# Fitting a nanobody to a DUF7264 domain

A surface that mixes exposed hydrophobic rings with charged groups asks a lot of a binder. It has to cover the greasy parts while leaving the polar ones with either water or a suitable partner. Our target, a DUF7264 domain-containing protein from Actinomycetes, has such a site: a phenylalanine and a proline among acidic, basic and amide side chains. All structures and binding outcomes here come from evaluating computer-built interfaces, and none is measured.

The target: MAGLGWTPYYEDINLRDGQDWITRIPRDAREGPIPAGTTTEVEWANGTTWAGEIEDDAVVFRVESEQADFIPQGTEHTIWVRYPNGDTETFDDYPFYVGKARRNAFTVRN

The starting nanobody: QVQLQESGGGLVQPGGSLRLSCAASGSTKIFPVMGWYRQDPGKGRELVALINNKLRALYAGSVKGRFTISRDNAKNTVYLEMSSLKPEDTAVYYCNAQDDSEDDIVLEFWGQGTQVTVSS

Predicted complex (target, then binder):
């Protein structure tokens, strides 16, 4: 069946010049708790990455504006969640979100 | 049409220095992001350094403290000053410029690459 468990959510990341990007993305309660040892990051198409944290049942990012200012409007992202796999002693990588950077229309560009 | 032209590559001994330059032609725009990527044979391109239009720099961990990126917006040129070069820095170095667009598509431009070889 198309879309089984492997289909990411589609959402843009909204960025404003000079503003930190701080977000909390709760996991759907129907999926159960986030396993211990899970890691997360934003991967940008220009080769930069933003490390995140798992807090309770949520994916959390705190990105300073100086780091976010390297991401032009329209740059593609993937928010990865990497679950530990005890059977293989590796990680199962899932794209949680995909989308683009959107810089606010009311913010002076550059 | 935007064209990026790299220069400054070459052969150098370990511990040596090189300065790469990349001039953009065909546009007077100040790109939001410019930078350098590198590629070993048989591998994908990896980020080396970026510089934004506010002149802030971001470096890959492997080059931080040894490489310095800068840009001259009047000349539409980006530079990479490489010092304390190591054999693992051997690669083809590609200049990159990234433009934003109002239709939510990043326009990327690439140079042809310049070879840097660090060998004793």
């Amino acid at each position: 069946m198309a879309g089984l468990g492997w289909t990411p959510y589609y959402e843009d990341i909204n960025l404003r010049d000079g503003q930190d990007w701080i977000t909390r993305i709760p996991r759907d309660a129907r999926e159960g708790p986030i396993p211990a040892g899970t890691t997360t990051e934003v991967e940008w198409a220009n080769g930069t990455t933003w490390a995140g944290e798992i807090e309770d049942d949520a994916v959390v990012f705190r990105v300073e504006s100086e780091q976010a200012d390297f991401i032009p409007q329209g740059t593609e992202h993937t928010i990865w969640v990497r679950y530990p796999n005890g059977d293989t002693e590796t990680f199962d990588d899932y794209p949680f979100y995909v989308g683009k950077a959107r810089r606010n229309a009311f913010t002076v560009r550059n | 049409q935007v064209q990026l032209q790299e220069s400054g590559g070459g052969l150098v001994q370990p511990g040596g220095s090189l300065r790469l330059s990349c001039a953009a032609s065909g546009s007077t725009k100040i790109f939001p992001v410019m930078g350098w990527y590198r590629q070993d044979p048989g591998k994908g391109r990896e980020l080396v350094a970026l510089i934004n239009n506010k002149l802030r720099a971001l470096y890959a961990g492997s080059v931080k403290g040894r490489f310095t990126i800068s840009r001259d917006n009047a000349k539409n040129t980006v530079y990479l000053e490489m010092s304390s070069l190591k054999p693992e820095d051997t690669a083809v170095y590609y200049c990159n410029a990234q433009d934003d667009s109002e239709d939510d598509i990043v326009l990327e431009f690439w140079g042809q690459g310049t070879q840097v070889t660090v060998s004793s």

Numbering runs sequentially along each chain, without an antibody scheme. Each step modifies the baseline, the best design so far.

## 1. R56T

The binder's Arg56, in the CDR2 loop, rests against the target's helical Glu66. After R56T, predicted affinity is lower, and the baseline stays. The variant has no reliable pose, though threonine may lose a useful attraction to the glutamate in this design.

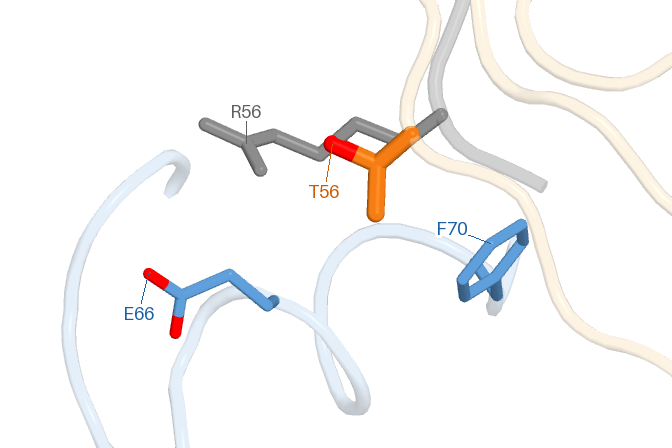
R56T beside target Glu66 and Phe70, with the old side chain gray, the new one orange and target residues blue. Only one of the repeated predictions is pictured each time, with dashes for its possible hydrogen bonds; some don't hold up in repeat predictions, and the text doesn't count them.

## 2. N52D, R56N and S101G

The binder's Asn52 touches target Phe70, Arg56 meets target Glu66, and Ser101 in CDR3 grazes target Gln73. With these substitutions, the binder is expected to lose affinity relative to the baseline. No dependable pose emerges, but extra negative charge may suit the acidic helix poorly.

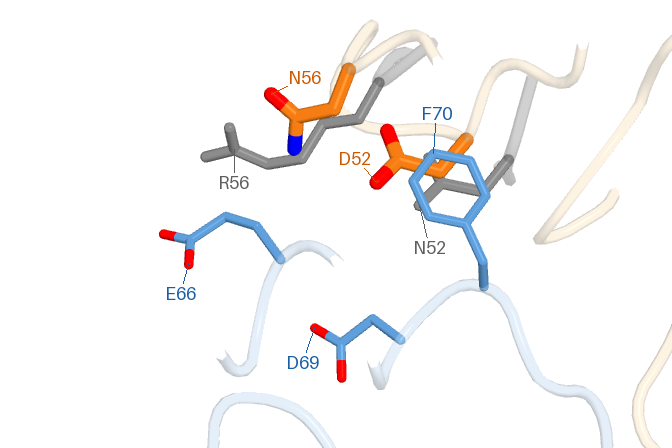
N52D and R56N near target Glu66, Asp69 and Phe70.

## 3. V33I, A57D and D104S

Val33 in CDR1 covers target Phe70 and Pro72, while Ala57 in CDR2 brushes Phe70. Asp104 in CDR3 hydrogen-bonds with target Gln73 and Lys100. Changing all three seems to hurt predicted binding. Without a trustworthy pose, the cause remains open.

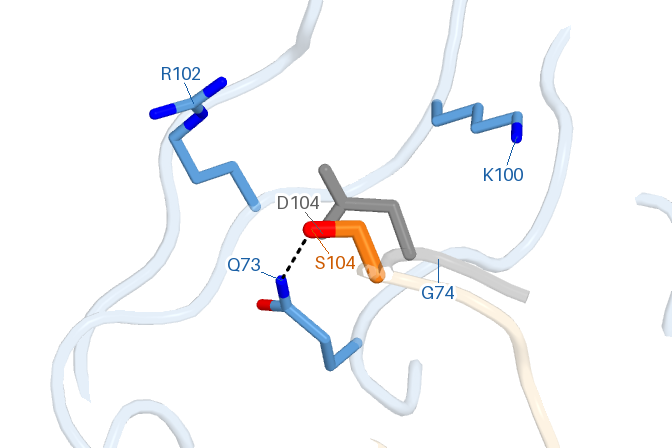
D104S with target Gln73, Gly74, Lys100 and Arg102.

## 4. D100N

Asp100 in CDR3 lies against Gln73 in a target loop. Judged against the baseline, the D100N variant's modelled hold is far firmer, and it is carried forward.

Asn100 keeps that contact and hydrogen-bonds to the Gln73 backbone, while its neighbor Ser101 gains a backbone-to-backbone bond there. Removing the charge with little change in shape may help this version of CDR3 settle against the target.

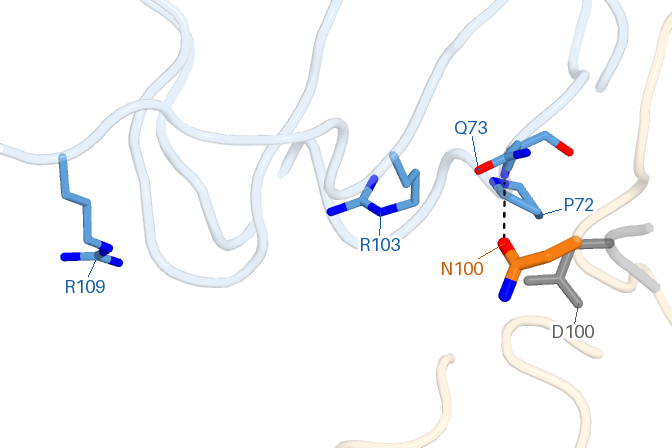
D100N with target Pro72, Gln73, Arg103 and Arg109.

## 5. L58F

Leu58 in CDR2 nestles against the target's Thr48, on a strand, and Phe70, on the helix. The L58F variant is predicted to bind far more weakly than the baseline. It cannot be placed reliably, but a rigid, larger ring may not fit where leucine does.

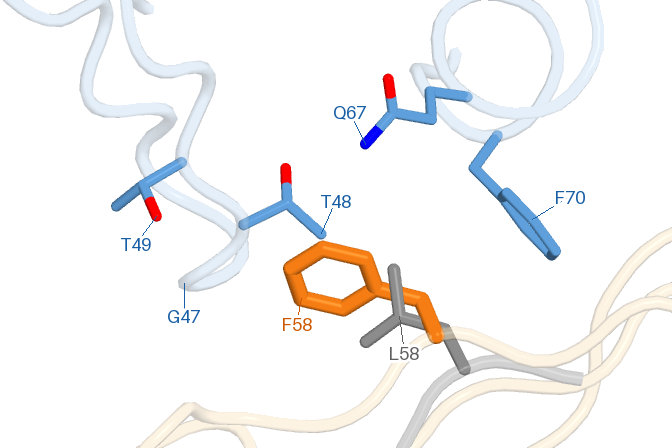
L58F near target Gly47, Thr48, Gln67 and Phe70.

## 6. R56F and A57I

The binder's Arg56 now forms a salt bridge with target Glu66, and Ala57 skims target Phe70. In the prediction, this pair seems to hurt binding badly. There is no convincing pose, so the lost charge and added bulk are both only suspects.

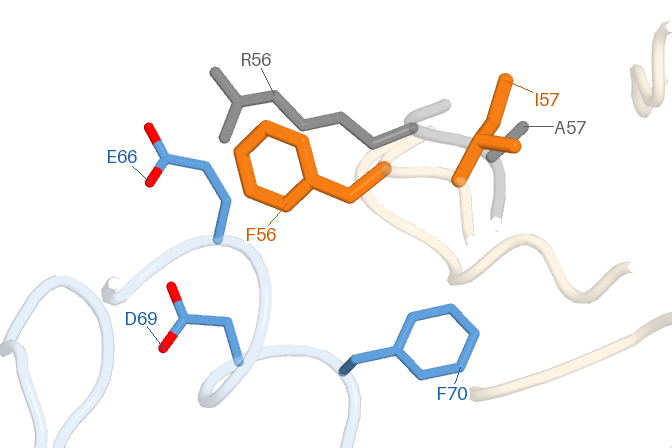
R56F and A57I beside target Glu66, Asp69 and Phe70.

## 7. R56N and N100D

The binder's Arg56 pairs with target Glu66, and its Asn100 bonds to the backbone of target Gln73. After both substitutions, computed affinity is much lower.

Asn56 touches target Phe70, and the salt bridge is gone. Asp100 retains the hydrogen bond, but neighboring Ser101 loses its backbone pairing with Gln73. Either loss could contribute.

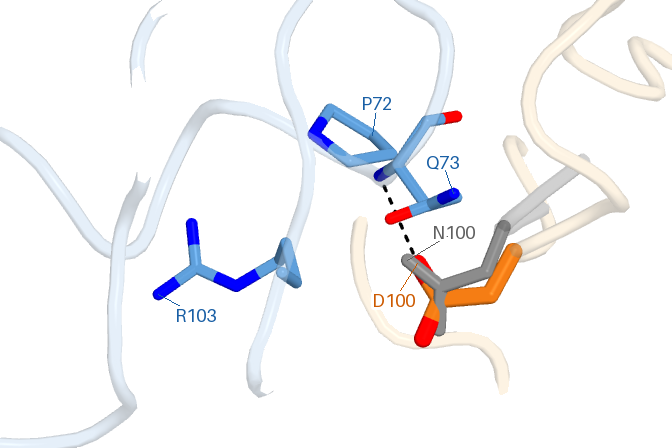
N100D with target Pro72, Gln73 and Arg103.

## 8. N52M and S101N

The binder's Asn52 leans on target Phe70, while its Ser101 pairs backbones with target Gln73. With both replaced, the binder is expected to show a large loss in affinity. Its placement is uncertain, so contacts cannot explain the drop. The D100N design remains the baseline.

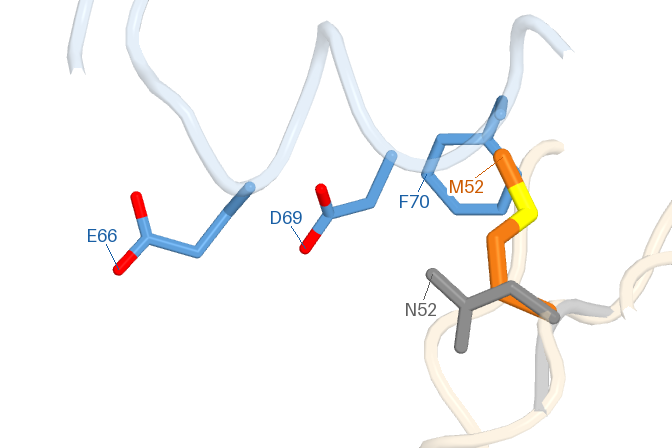
N52M, overlaid on the earlier design's pose, with target Glu66, Asp69 and Phe70.

## 9. P32K, I105E and V106L

Pro32 in CDR1 and Ile105 in CDR3 make no consistent target contact, and nearby Val106 only grazes target Gly74. This trio seems to help predicted binding and joins the baseline.

Lys32 forms a salt bridge with target Asp17 and touches target Pro72 and Arg103, despite the latter's like charge. Glu105 pairs with target Lys100, and the longer Leu106 covers target Pro72 and Gly74. Together these gains probably outweigh the loss of binder Ser101's backbone pairing, though none can take individual credit.

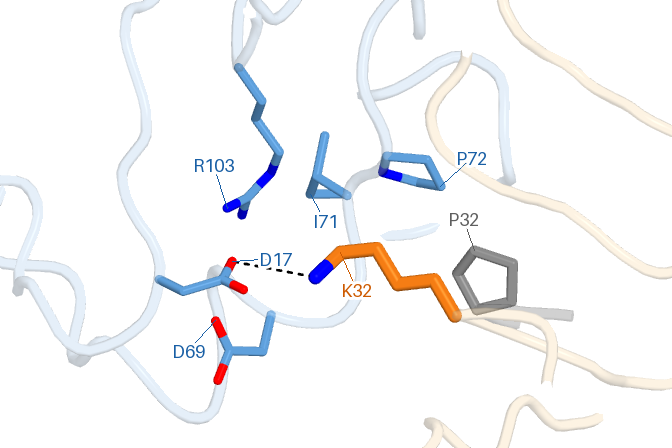
P32K with target Asp17, Pro72 and Arg103.

## 10. N52T and N100D

The binder's Asn52 contacts target Phe70, and its Asn100 bonds to the backbone of target Gln73. Against the baseline, this variant's predicted hold is firmer, so both substitutions are kept.

Thr52 touches target Asp69 as well as Phe70. Asp100 preserves the backbone bond, although binder Lys32 loses its bridge to target Asp17. Threonine may fit the helix better, or the altered CDR3 may now accommodate aspartate, but the step cannot separate these effects.

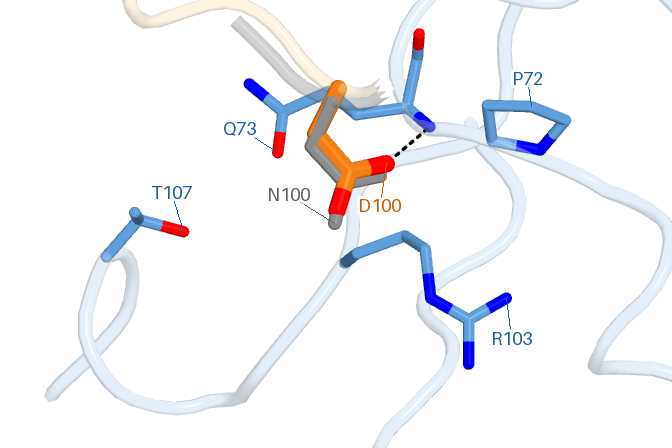
N100D with target Pro72, Gln73, Arg103 and Thr107.

## 11. K32R and A57N

The binder's Lys32 lies against target Pro72 and Arg103, while Ala57 hardly reaches target Phe70. Variant and baseline are predicted to bind about equally, so the baseline stands.

Arg32 restores the bridge to target Asp17 but remains near the positive Arg103, which may offset the benefit. Asn57 stays peripheral.

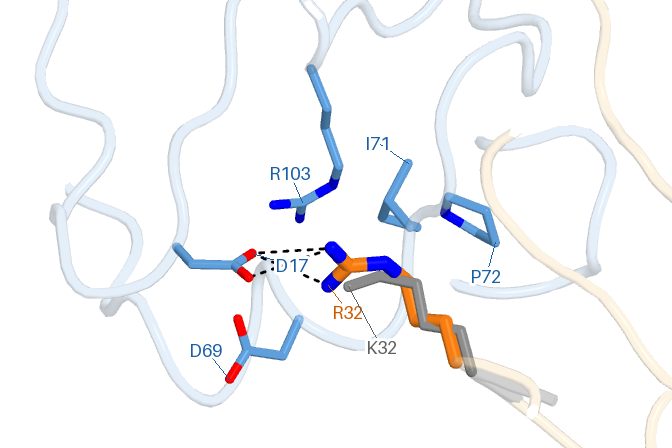
K32R with target Asp17, Pro72 and Arg103.

## 12. R56N and D104G

The binder's Arg56 now rests on target Glu66 and Phe70 without a salt bridge. Its Asp104 merely brushes target Gly74, Lys100 and Arg102. The pair looks neutral for predicted binding and is not kept. Both new residues make only faint contact, suggesting that this baseline depends little on either side chain.

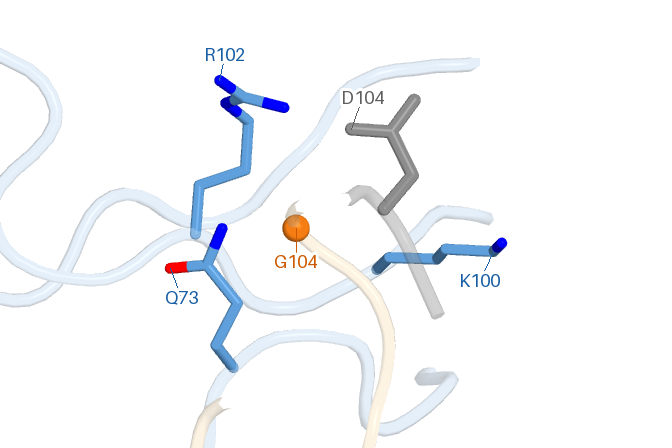
D104G with target Gln73, Lys100 and Arg102.

## 13. F31L

Phe31 in CDR1 has no lasting contact with the target. After F31L, predicted affinity is about the same, and the baseline stays. Leucine does not engage the target either, which probably explains the result.

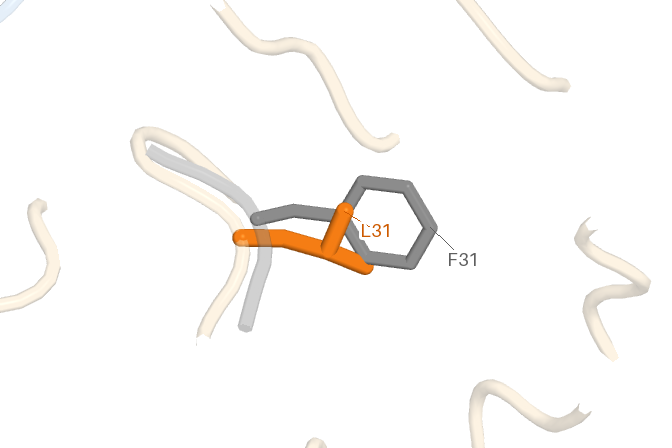
F31L, with no target residue close enough to draw.

## 14. K32N, L58R and D100T

The binder's Lys32 meets target Pro72 and Arg103, Leu58 covers target Thr48 and Phe70, and Asp100 bonds to target Gln73. After these substitutions, a large loss in affinity is expected. No reliable pose is found. Putting arginine's charge into leucine's packing site could be costly, but the other changes may also matter.

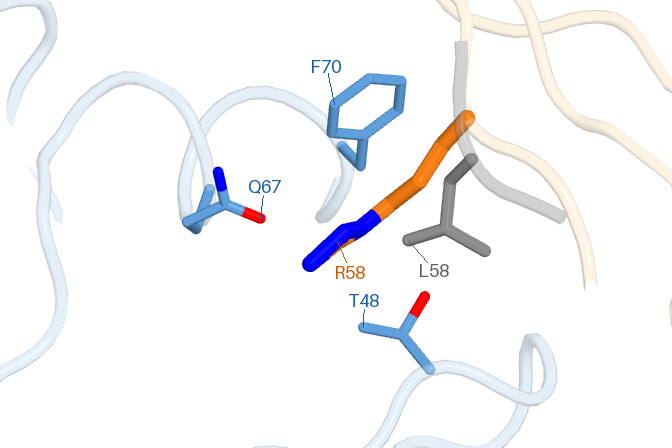
L58R near target Thr48, Gln67 and Phe70.

## 15. R56N

The binder's Arg56, lying against target Glu66 and Phe70, is now changed alone. R56N seems not to matter for predicted binding and is not carried forward.

Asn56 only skims those residues, while binder Lys32 regains its bridge to target Asp17. That may compensate, or arginine may simply contribute less here than in the starting design.

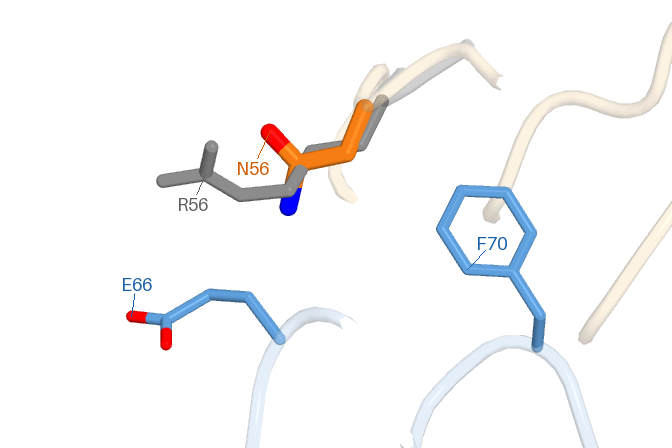
R56N beside target Glu66 and Phe70.

## 16. R56K, A57L and D99V

The binder's Arg56 touches target Glu66 and Phe70, with Ala57 at the ring's edge. Asp99 in CDR3 grazes target Pro72 and Gln73. Compared with the baseline, the variant's modelled hold is far looser.

Lys56 keeps only Phe70, and Leu57 and Val99 make little contact. Elsewhere, target Asp69 loses both its contact with binder Thr52 and its salt bridge with binder Lys54. Binder Gln98 trades its hydrogen bond with target Asn46 for contact with Pro72. The substitutions may therefore act by disturbing their neighbors.

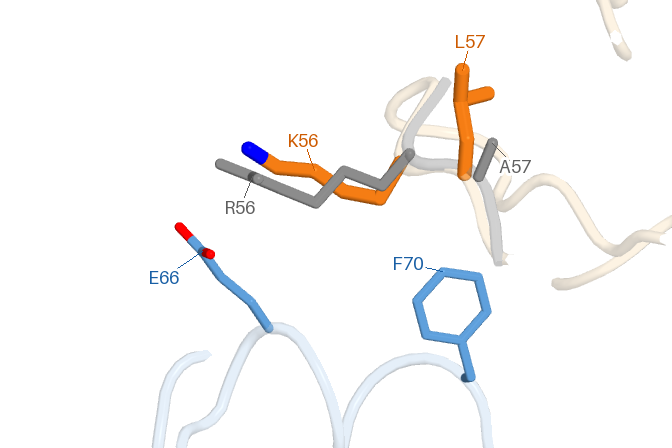
R56K and A57L beside target Glu66 and Phe70.

## What this target wants

The best design comes from step 10 and is predicted to bind far better than the start, with a confidently modelled interface. It carries P32K, N52T, I105E and V106L, with position 100 back to aspartate.

Its sequence: QVQLQESGGGLVQPGGSLRLSCAASGSTKIFKVMGWYRQDPGKGRELVALITNKLRALYAGSVKGRFTISRDNAKNTVYLEMSSLKPEDTAVYYCNAQDDSEDDELLEFWGQGTQVTVSS

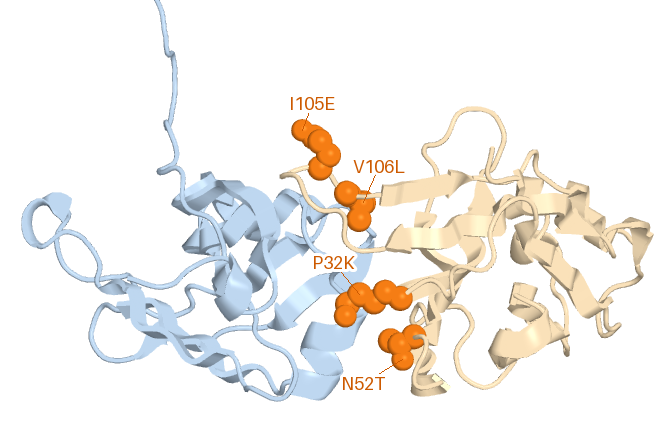
The final complex, with the target pale blue, the binder pale orange and side chains that differ from the start as orange spheres.

The predictions favor a largely aliphatic cover for target Phe70 and Pro72, supplied by the binder's Val33, Leu50, Leu58 and Leu106, with compact Thr52 and the long chain of Lys32 alongside. Around it, the favored design matches charges: binder Lys54 with target Asp69, and binder Glu105 with target Lys100.

Hydrogen bonds complete the interface. Binder Tyr37 and Gln98 engage target Asn46, although neither was varied. Binder position 100 bonds to the backbone of target Gln73 through asparagine or aspartate, and the preference may depend on the surrounding sequence.

In the final design, the predictions tolerate the substitutions F31L, R56N and D104G. They disfavor phenylalanine at binder position 58 and, less certainly because other changes came along, arginine there or bulky hydrophobic residues at 57. They also suggest caution with residues that hardly touch the target, since changing them may unseat neighbors that do.